Interviewer: What chemical problem does this site pose?

Designer: The target, a MIP18 family-like domain-containing protein from Alphaproteobacteria, presents loops and helices that mix hydrophobic side chains with charged groups and exposed backbone. A binder has to cover the greasy parts without stranding the polar ones. Every structure and binding outcome here is a computational prediction, not an assay result.

Interviewer: The target sequence is: MSDISGKYHSLDPAILECLSDVMDPELGLSVVDLGLVYQALRTPDAVEVALTLTTRACPLGGMIVEEARERLSHRFQDASRIDVRLVWEPVWKPDFITTGGQDLLGRLRRKTF

The starting nanobody is: EVQLLESGGGEVQPGGSLRLSCAASGFTFSLYSMSWYRQAPGKQREWVSYINLLGSTYYAESVKGRFTISRDNAKNTLYLQMSSLRAEDTAVYYCAKGGSLFALLLGLDPEEVWGQGTLVTVKP

The predicted pose of the binder on its target:
Amino acid sequence: MSDISGKYHSLDPAILECLSDVMDPELGLSVVDLGLVYQALRTPDAVEVALTLTTRACPLGGMIVEEARERLSHRFQDASRIDVRLVWEPVWKPDFITTGGQDLLGRLRRKTF
Amino acid sequence: EVQLLESGGGEVQPGGSLRLSCAASGFTFSLYSMSWYRQAPGKQREWVSYINLLGSTYYAESVKGRFTISRDNAKNTLYLQMSSLRAEDTAVYYCAKGGSLFALLLGLDPEEVWGQGTLVTVKP
């Protein structure tokens, strides 16, 4: 299956590079590595990002969104609109973690067990 | 069963210091993030500080520079060192076992658990 199956398949590389510095505080992995970025779209006027979280109970979710917005605003100063929003569909699954993210989690798992 | 027991609260003068402890049992402490929250009378519970399983720390703006969260995985204990205390820090302080992405992937207990709290009173 390629990236043509859904609305959230647009992942602009420059936006992802910017977001790779936004860390999930629990494990210190980026939101990109954890597969939390569902959309990263650059249009002439705007940057549009859709993020999810692994749990709704995280007290730091708002901080993650604001950090993403701030970094995008600094990187894309020619955009008139920076939209970062939380979305809950599709429900996040561990299968969304990238190969790099899975490797890092695997190393943590082996050290724990 | 998961248990969290806070201690170290008490009365203190403005500008004073206290160290809170949270003794944890019934789960693999080192695999989980841990948090401190507080609730002043008549107010909503608010987040104070967070420490992840790797030791990285985060603070609410209102306590940054004055409070230090730490953990001792060998003793299954979470700490909050509070200094430069102010009247607005008066609250019941709770520790909480957070959720964990790592625990979720391993099928470990996803339930968030709270302690019973310890009262900190900063005299006016």
């Amino acid at each position: 299956m390629s990236d043509i199956s859904g609305k959230y398949h647009s992942l602009d590389p420059a936006i992802l590079e910017c977001l790779s510095d936004v860390m999930d505080p629990e494990l210190g992995l980026s939101v990109v590595d954890l597969g939390l970025v569902y959309q990263a779209l650059r249009t002439p006027d705007a940057v549009e990002v859709a993020l999810t979280l692994t749990t709704r109970a995280c007290p730091l979710g708002g901080m993650i969104v604001e950090e993403a917005r701030e970094r995008l605003s600094h990187r894309f100063q020619d955009a008139s609109r920076i939209d970062v929003r939380l979305v809950w569909e599709p429900v996040w699954k561990p299968d969304f973690i990238t190969t790099g993210g899975q490797d890092l989690l695997g190393r943590l798992r082996r050290k724990t067990f | 069963e998961v248990q969290l027991l806070e201690s170290g609260g008490g009365e203190v003068q403005p500008g004073g210091s206290l160290r809170l402890s949270c003794a944890a049992s019934g789960f693999t402490f080192s695999l989980y993030s841990m948090s401190w929250y507080r609730q002043a009378p008549g107010k909503q519970r608010e987040w104070v500080s967070y420490i992840n399983l790797l030791g990285s720390t985060y603070y609410a703006e209102s306590v940054k520079g004055r409070f230090t969260i730490s953990r001792d995985n060998a003793k299954n204990t979470l700490y909050l060192q509070m200094s430069s205390l102010r009247a607005e820090d008066t609250a019941v302080y709770y520790c909480a076992k957070g959720g964990s992405l790592f625990a979720l992937l391993l099928g470990l207990d996803p339930e968030e658990v709270w302690g019973q709290g310890t009262l900190v009173t900063v005299k006016p």

Numbering runs sequentially along each chain, and each trial is compared with the parent, the best design so far. What does the binder change L53D do?

Designer: Predicted affinity is lower. In CDR2, L53 rests against target L27, whereas the aspartate variant has no reliable pose. A charge probably suits that hydrophobic neighbour poorly.

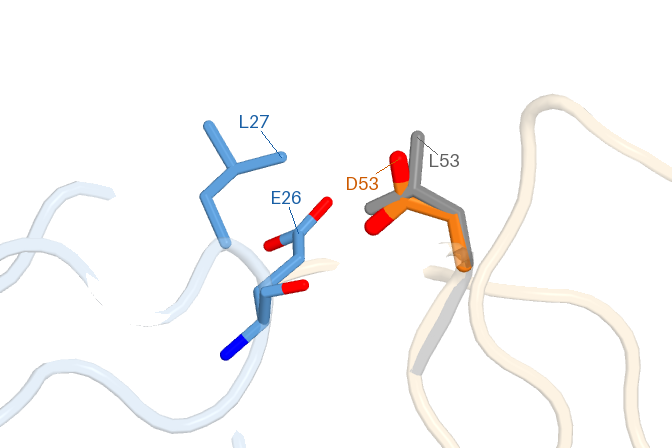
L53D overlaid on the parent's pose, with the old side chain gray, the new one orange, and target E26 and L27 blue. Throughout, dashed lines are the polar contacts of just the one model drawn; the text counts only contacts that most of the models share.

Interviewer: What about N52Y, L53H and L54I together?

Designer: The variant is predicted to bind more weakly. N52 hydrogen-bonds to the backbone of target P25 and E26, while L53 and L54 touch target L27 and L108, respectively. Tyrosine may be too large to replace the amide, but the new pose is uncertain and no change is isolated.

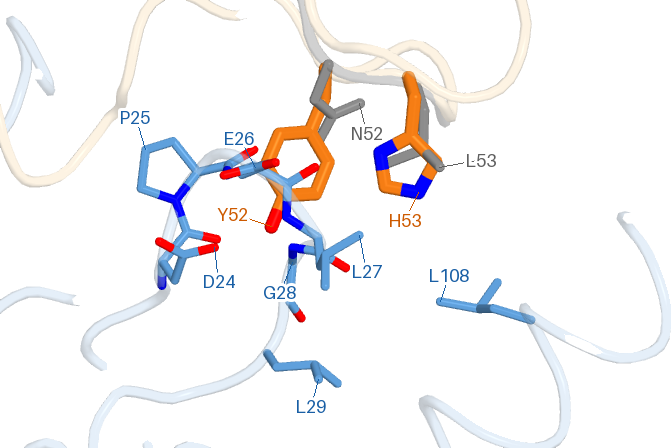
N52Y and L53H on the parent's pose, near target P25, E26 and L27.

Interviewer: And Y58K?

Designer: It lowers predicted affinity. This CDR2 tyrosine lies against target P25 and L60, and with lysine no dependable pose emerges. A flexible, charged chain is probably a poor substitute for the ring.

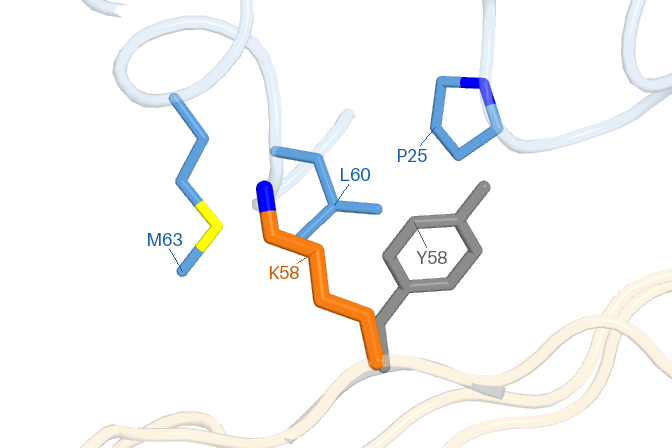
Y58K on the parent's pose, beside target P25, L60 and M63.

Interviewer: How do L53Y, G99K and L101H fare?

Designer: Weaker binding is predicted. In CDR3, L101 nestles among target L27, L34, T54 and W92, while G99 grazes target E26. Histidine may be too polar for that pocket, though added bulk at 53 or 99 could also matter, and the new contacts are uncertain.

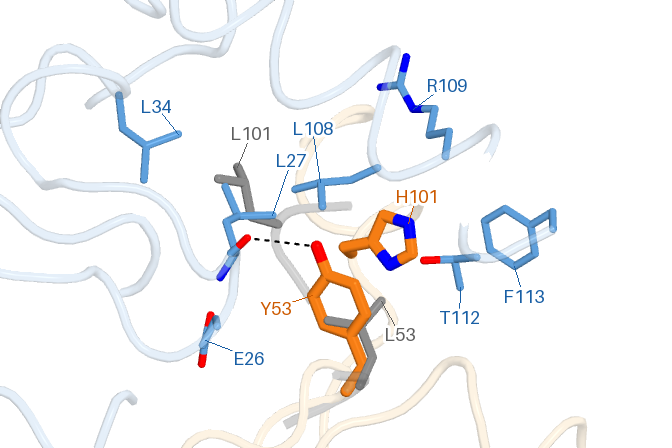
L101H and L53Y, with target E26, L27, L34 and L108.

Interviewer: What happens with L54E?

Designer: Predicted affinity falls. The leucine touches target L108, and the glutamate variant cannot be placed reliably. Losing a hydrophobic pairing is a plausible cost.

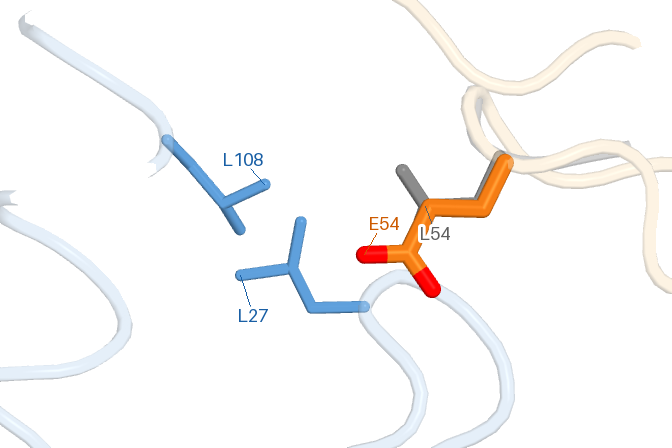
L54E on the parent's pose, near target L27 and L108.

Interviewer: And L31I with L104K?

Designer: This pair is predicted to bind more tightly and is carried forward. In CDR1, L31 only brushes target T112, whereas I31 settles against target F113. In CDR3, L104 grazes target W92, and K104 has no lasting contact. The F102 backbone also gains a hydrogen bond to target E26. Better packing or a more water-friendly residue at 104 could each contribute.

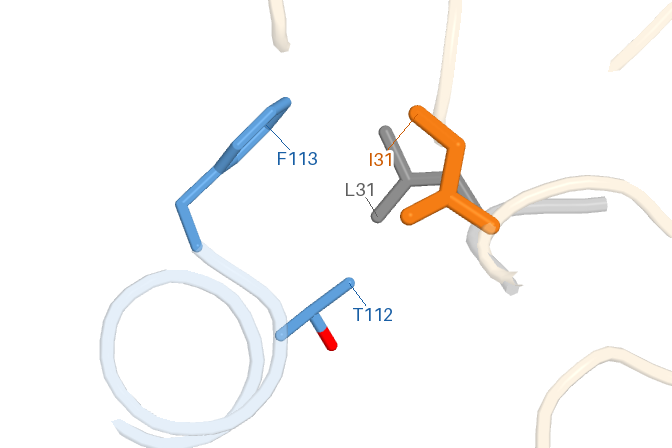
L31I beside target T112 and F113.

Interviewer: What do S33Y and L101Y do?

Designer: Predicted affinity is far lower. S33, in CDR1, skims target E26, and L101 occupies the pocket by target L27 and W92. Either tyrosine might crowd its surroundings, but there is no trustworthy pose to show which.

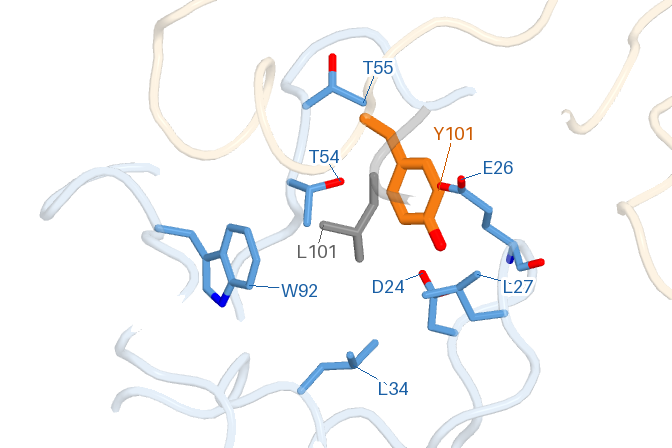
L101Y on the parent's pose, among target L27, L34, T54 and W92.

Interviewer: What about P110N?

Designer: Predicted affinity is higher, so this becomes the parent. Neither residue at this CDR3 position keeps contact with the target, and hydrogen bonds from S100 and F102 to target E26 are lost. The contacts don't explain the gain.

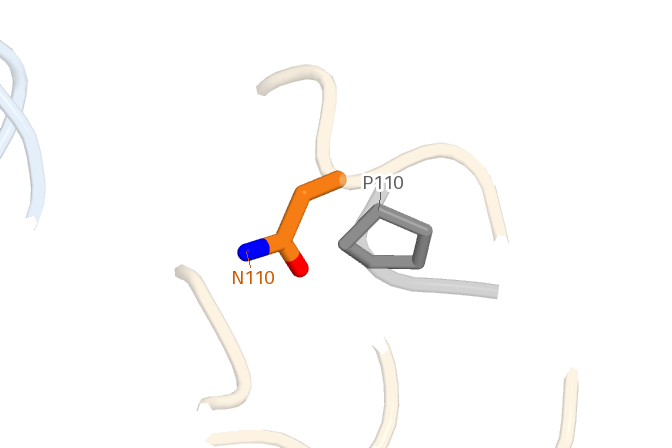
P110N, with no target residue close enough to draw.

Interviewer: How does Y58K fare alongside E112T?

Designer: The variant is predicted to bind far more weakly. Y58 covers target P25, L60 and M63, while E112 in CDR3 hardly reaches target A57. The new pose is unresolved. Since Y58K alone is unfavourable, the missing ring probably contributes.

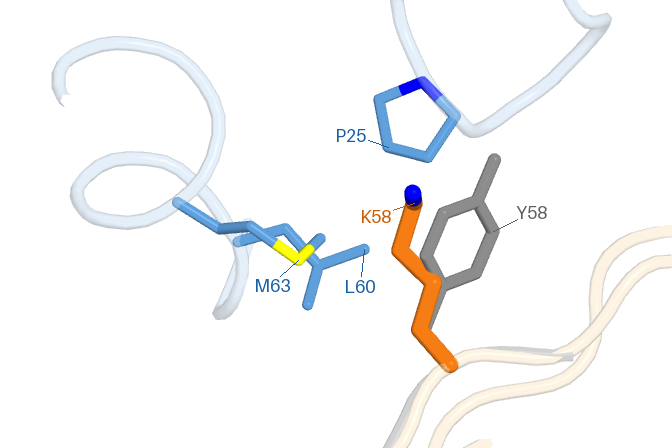
Y58K overlaid on the parent's pose, with target P25, L60 and M63.

Interviewer: And Y50N with L54Y?

Designer: Predicted affinity drops sharply. Y50, in CDR2, spans target P25, P59 and L60, and L54 meets target L108. Asparagine may cover too little, or tyrosine may fit badly at 54. The variant has no reliable pose to settle it.

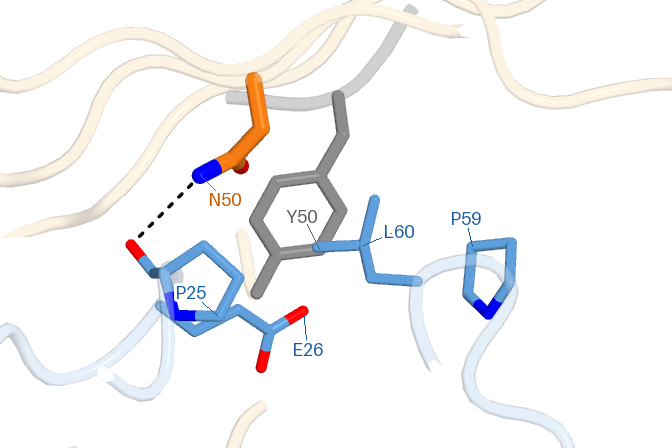
Y50N with target P25, E26, P59 and L60.

Interviewer: What comes of L54E with L105I?

Designer: Binding is predicted to be weaker. E54 retains only a glancing contact with target L108. Binder L105, in CDR3, touches target P94 and L105, but isoleucine keeps only the latter. Both changes thin the packing, which seems to outweigh a new contact between L53 and target E26.

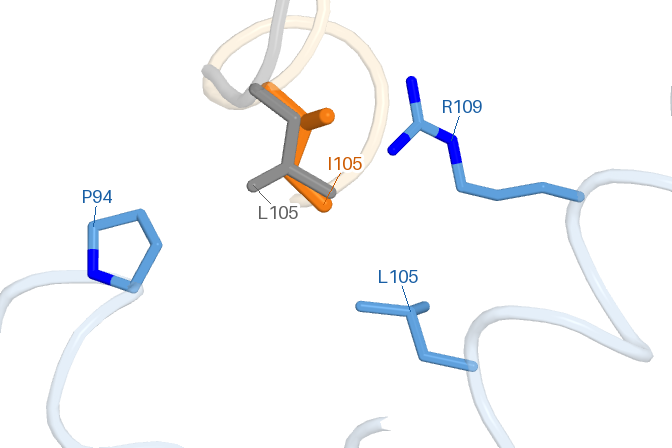
Binder L105I near target P94, L105 and R109.

Interviewer: What about S35T, L101I and L105Y?

Designer: Together they raise predicted affinity, and all three are kept. I101 retains the backbone hydrogen bond to target E26 and the contacts with target L27 and W92. It leaves target L105 but adds packing against target D24, E26, L34 and T54. Y105 trades target P94 for R109, stays against target L105, and hydrogen-bonds to the backbone of target G106, which a leucine side chain cannot do.

In CDR1, T35 just brushes target P59, as serine does. Target E26 also gains packing from L53 and hydrogen bonds from S100 and F102. A better-seated CDR3 is a reasonable inference, though no single change can take the credit.

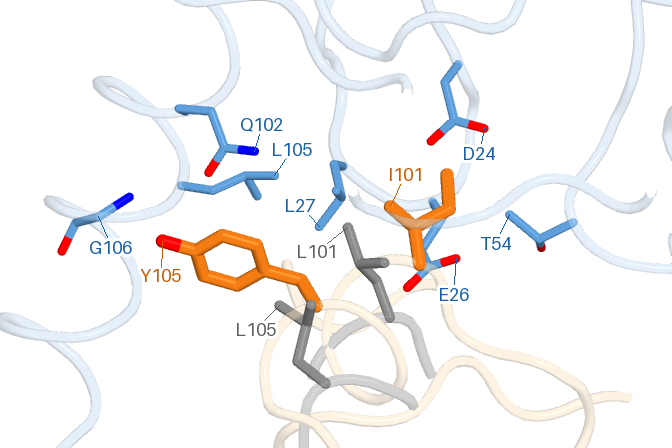
Binder L101I and L105Y, with target E26, L27, L105 and G106.

Interviewer: And K104W?

Designer: It is predicted to bind more weakly. In this parent, K104 lies along target W92 and P94 and hydrogen-bonds to the W92 backbone. Tryptophan keeps only the P94 contact. Some packing is gained elsewhere, but S100 and F102 lose their bonds to target E26, and L106 leaves target R109. The added hydrophobic surface apparently fails to repay those losses.

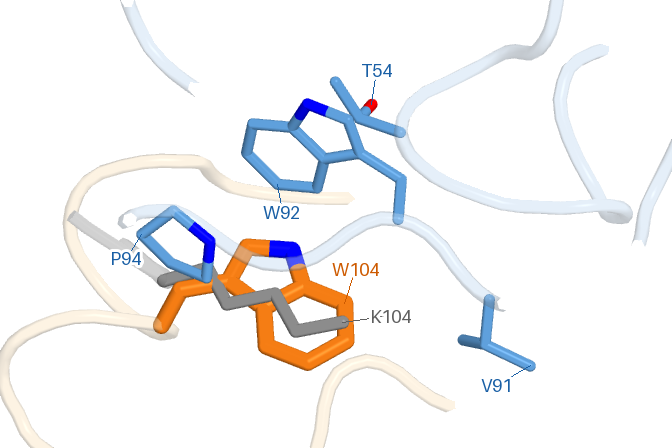
K104W beside target V91, W92 and P94.

Interviewer: How do N52D, I101L and K104F fare?

Designer: Predicted affinity is much lower. N52 and K104 both bond to target backbone, and neither new side chain can donate a hydrogen bond. Leucine serves at 101 in earlier parents, so lost donors are the likelier cause, though the new pose is uncertain.

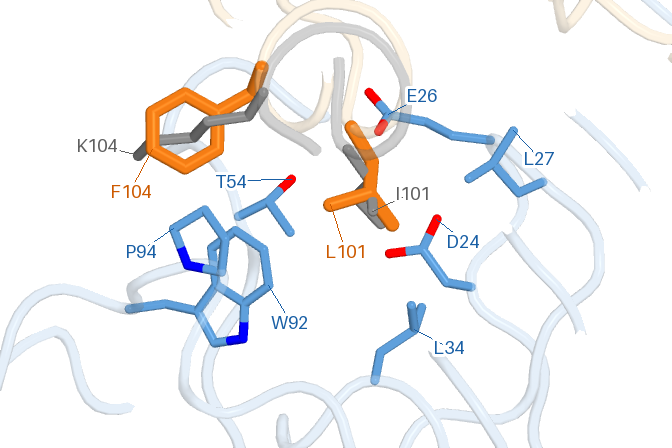
I101L and K104F, with target E26, L27, W92 and P94.

Interviewer: What about Y58K, I101L and F102L?

Designer: Far weaker binding is predicted. Besides altering the pocket residue, this removes the Y58 ring from target P25, L60 and M63, and the F102 ring in CDR3 from target L108, R109 and T112. No convincing pose remains. Lost aromatic packing may be responsible, but the share due to F102L is unknown.

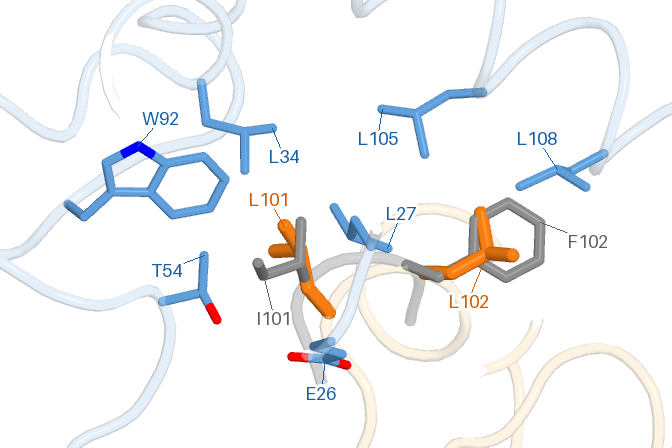
I101L and F102L, with target L27, W92 and L108.

Interviewer: And N52W, Y58R and Y105F?

Designer: Predicted affinity falls steeply. Tryptophan replaces the small amide bonded to target P25 and E26, arginine puts charge by target L60 and M63, and phenylalanine lacks the hydroxyl that presumably bonds to target G106. Any of these could hurt, and the variant's contacts cannot be assigned.

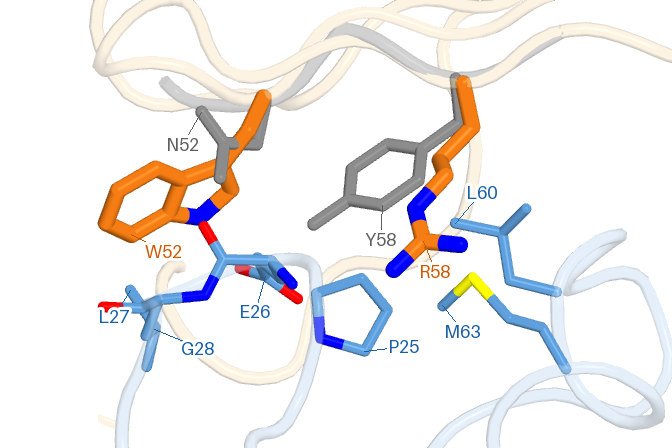
N52W and Y58R on the parent's pose, near target P25, E26, L60 and M63.

Interviewer: What do Y58G, G99R and S100G do?

Designer: The variant is predicted to bind much more weakly. The glycines remove the Y58 ring and the side chain of S100, which hydrogen-bonds to target E26. Arginine adds bulk where G99 skims target E26, T54 and T55. With no dependable pose, lost contacts and crowding both remain possible.

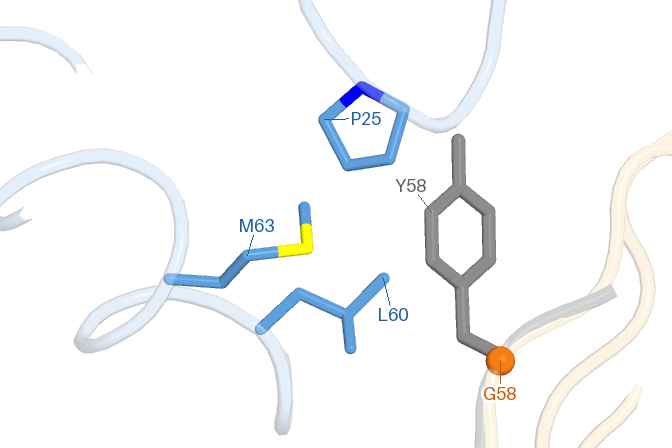
Y58G on the parent's pose, beside target P25, L60 and M63.

Interviewer: Which design ranks highest overall?

Designer: The one carrying L31I, S35T, L101I, L104K, L105Y and P110N. Its predicted affinity is far higher than the starting design's, and its interface is modelled with moderate confidence. Its sequence is: EVQLLESGGGEVQPGGSLRLSCAASGFTFSIYSMTWYRQAPGKQREWVSYINLLGSTYYAESVKGRFTISRDNAKNTLYLQMSSLRAEDTAVYYCAKGGSIFAKYLGLDNEEVWGQGTLVTVKP

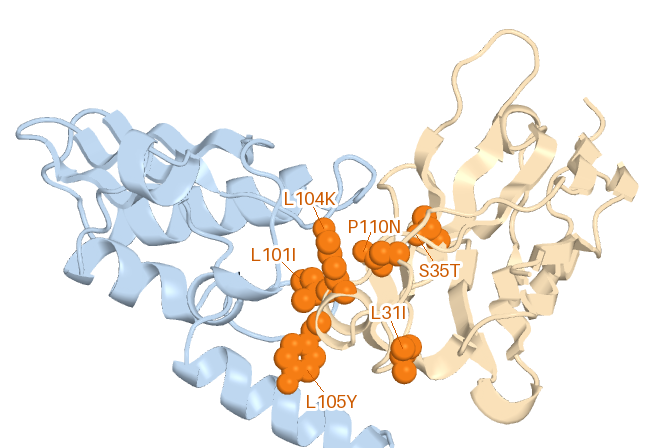
The final complex, with the target pale blue, the binder pale orange and side chains that differ from the start as orange spheres.

Interviewer: So what does this target want from a binder?

Designer: The predictions favour hydrophobic packing edged with hydrogen bonds to target backbone. The aromatic W47, Y50 and Y58 together cover target P25, P59, L60 and M63, while framework Y37 bonds to the backbone of target A57. Around target E26, they favour a small amide at 52, serine at 100 and backbone bonds from 101 and 102.

Aliphatic side chains suit 53, beside target L27, and 101, in the pocket by target W92. F102, Y105 and L106 cover the target stretch from L105 to F113, while K104 and Y105 combine packing with hydrogen-bond donation.

Single changes argue against acids at 53 or 54, lysine at 58 and tryptophan at 104. Less directly, combined changes warn against rings at 52 or 101, long cations at 99 and shrinking the aromatic side chains.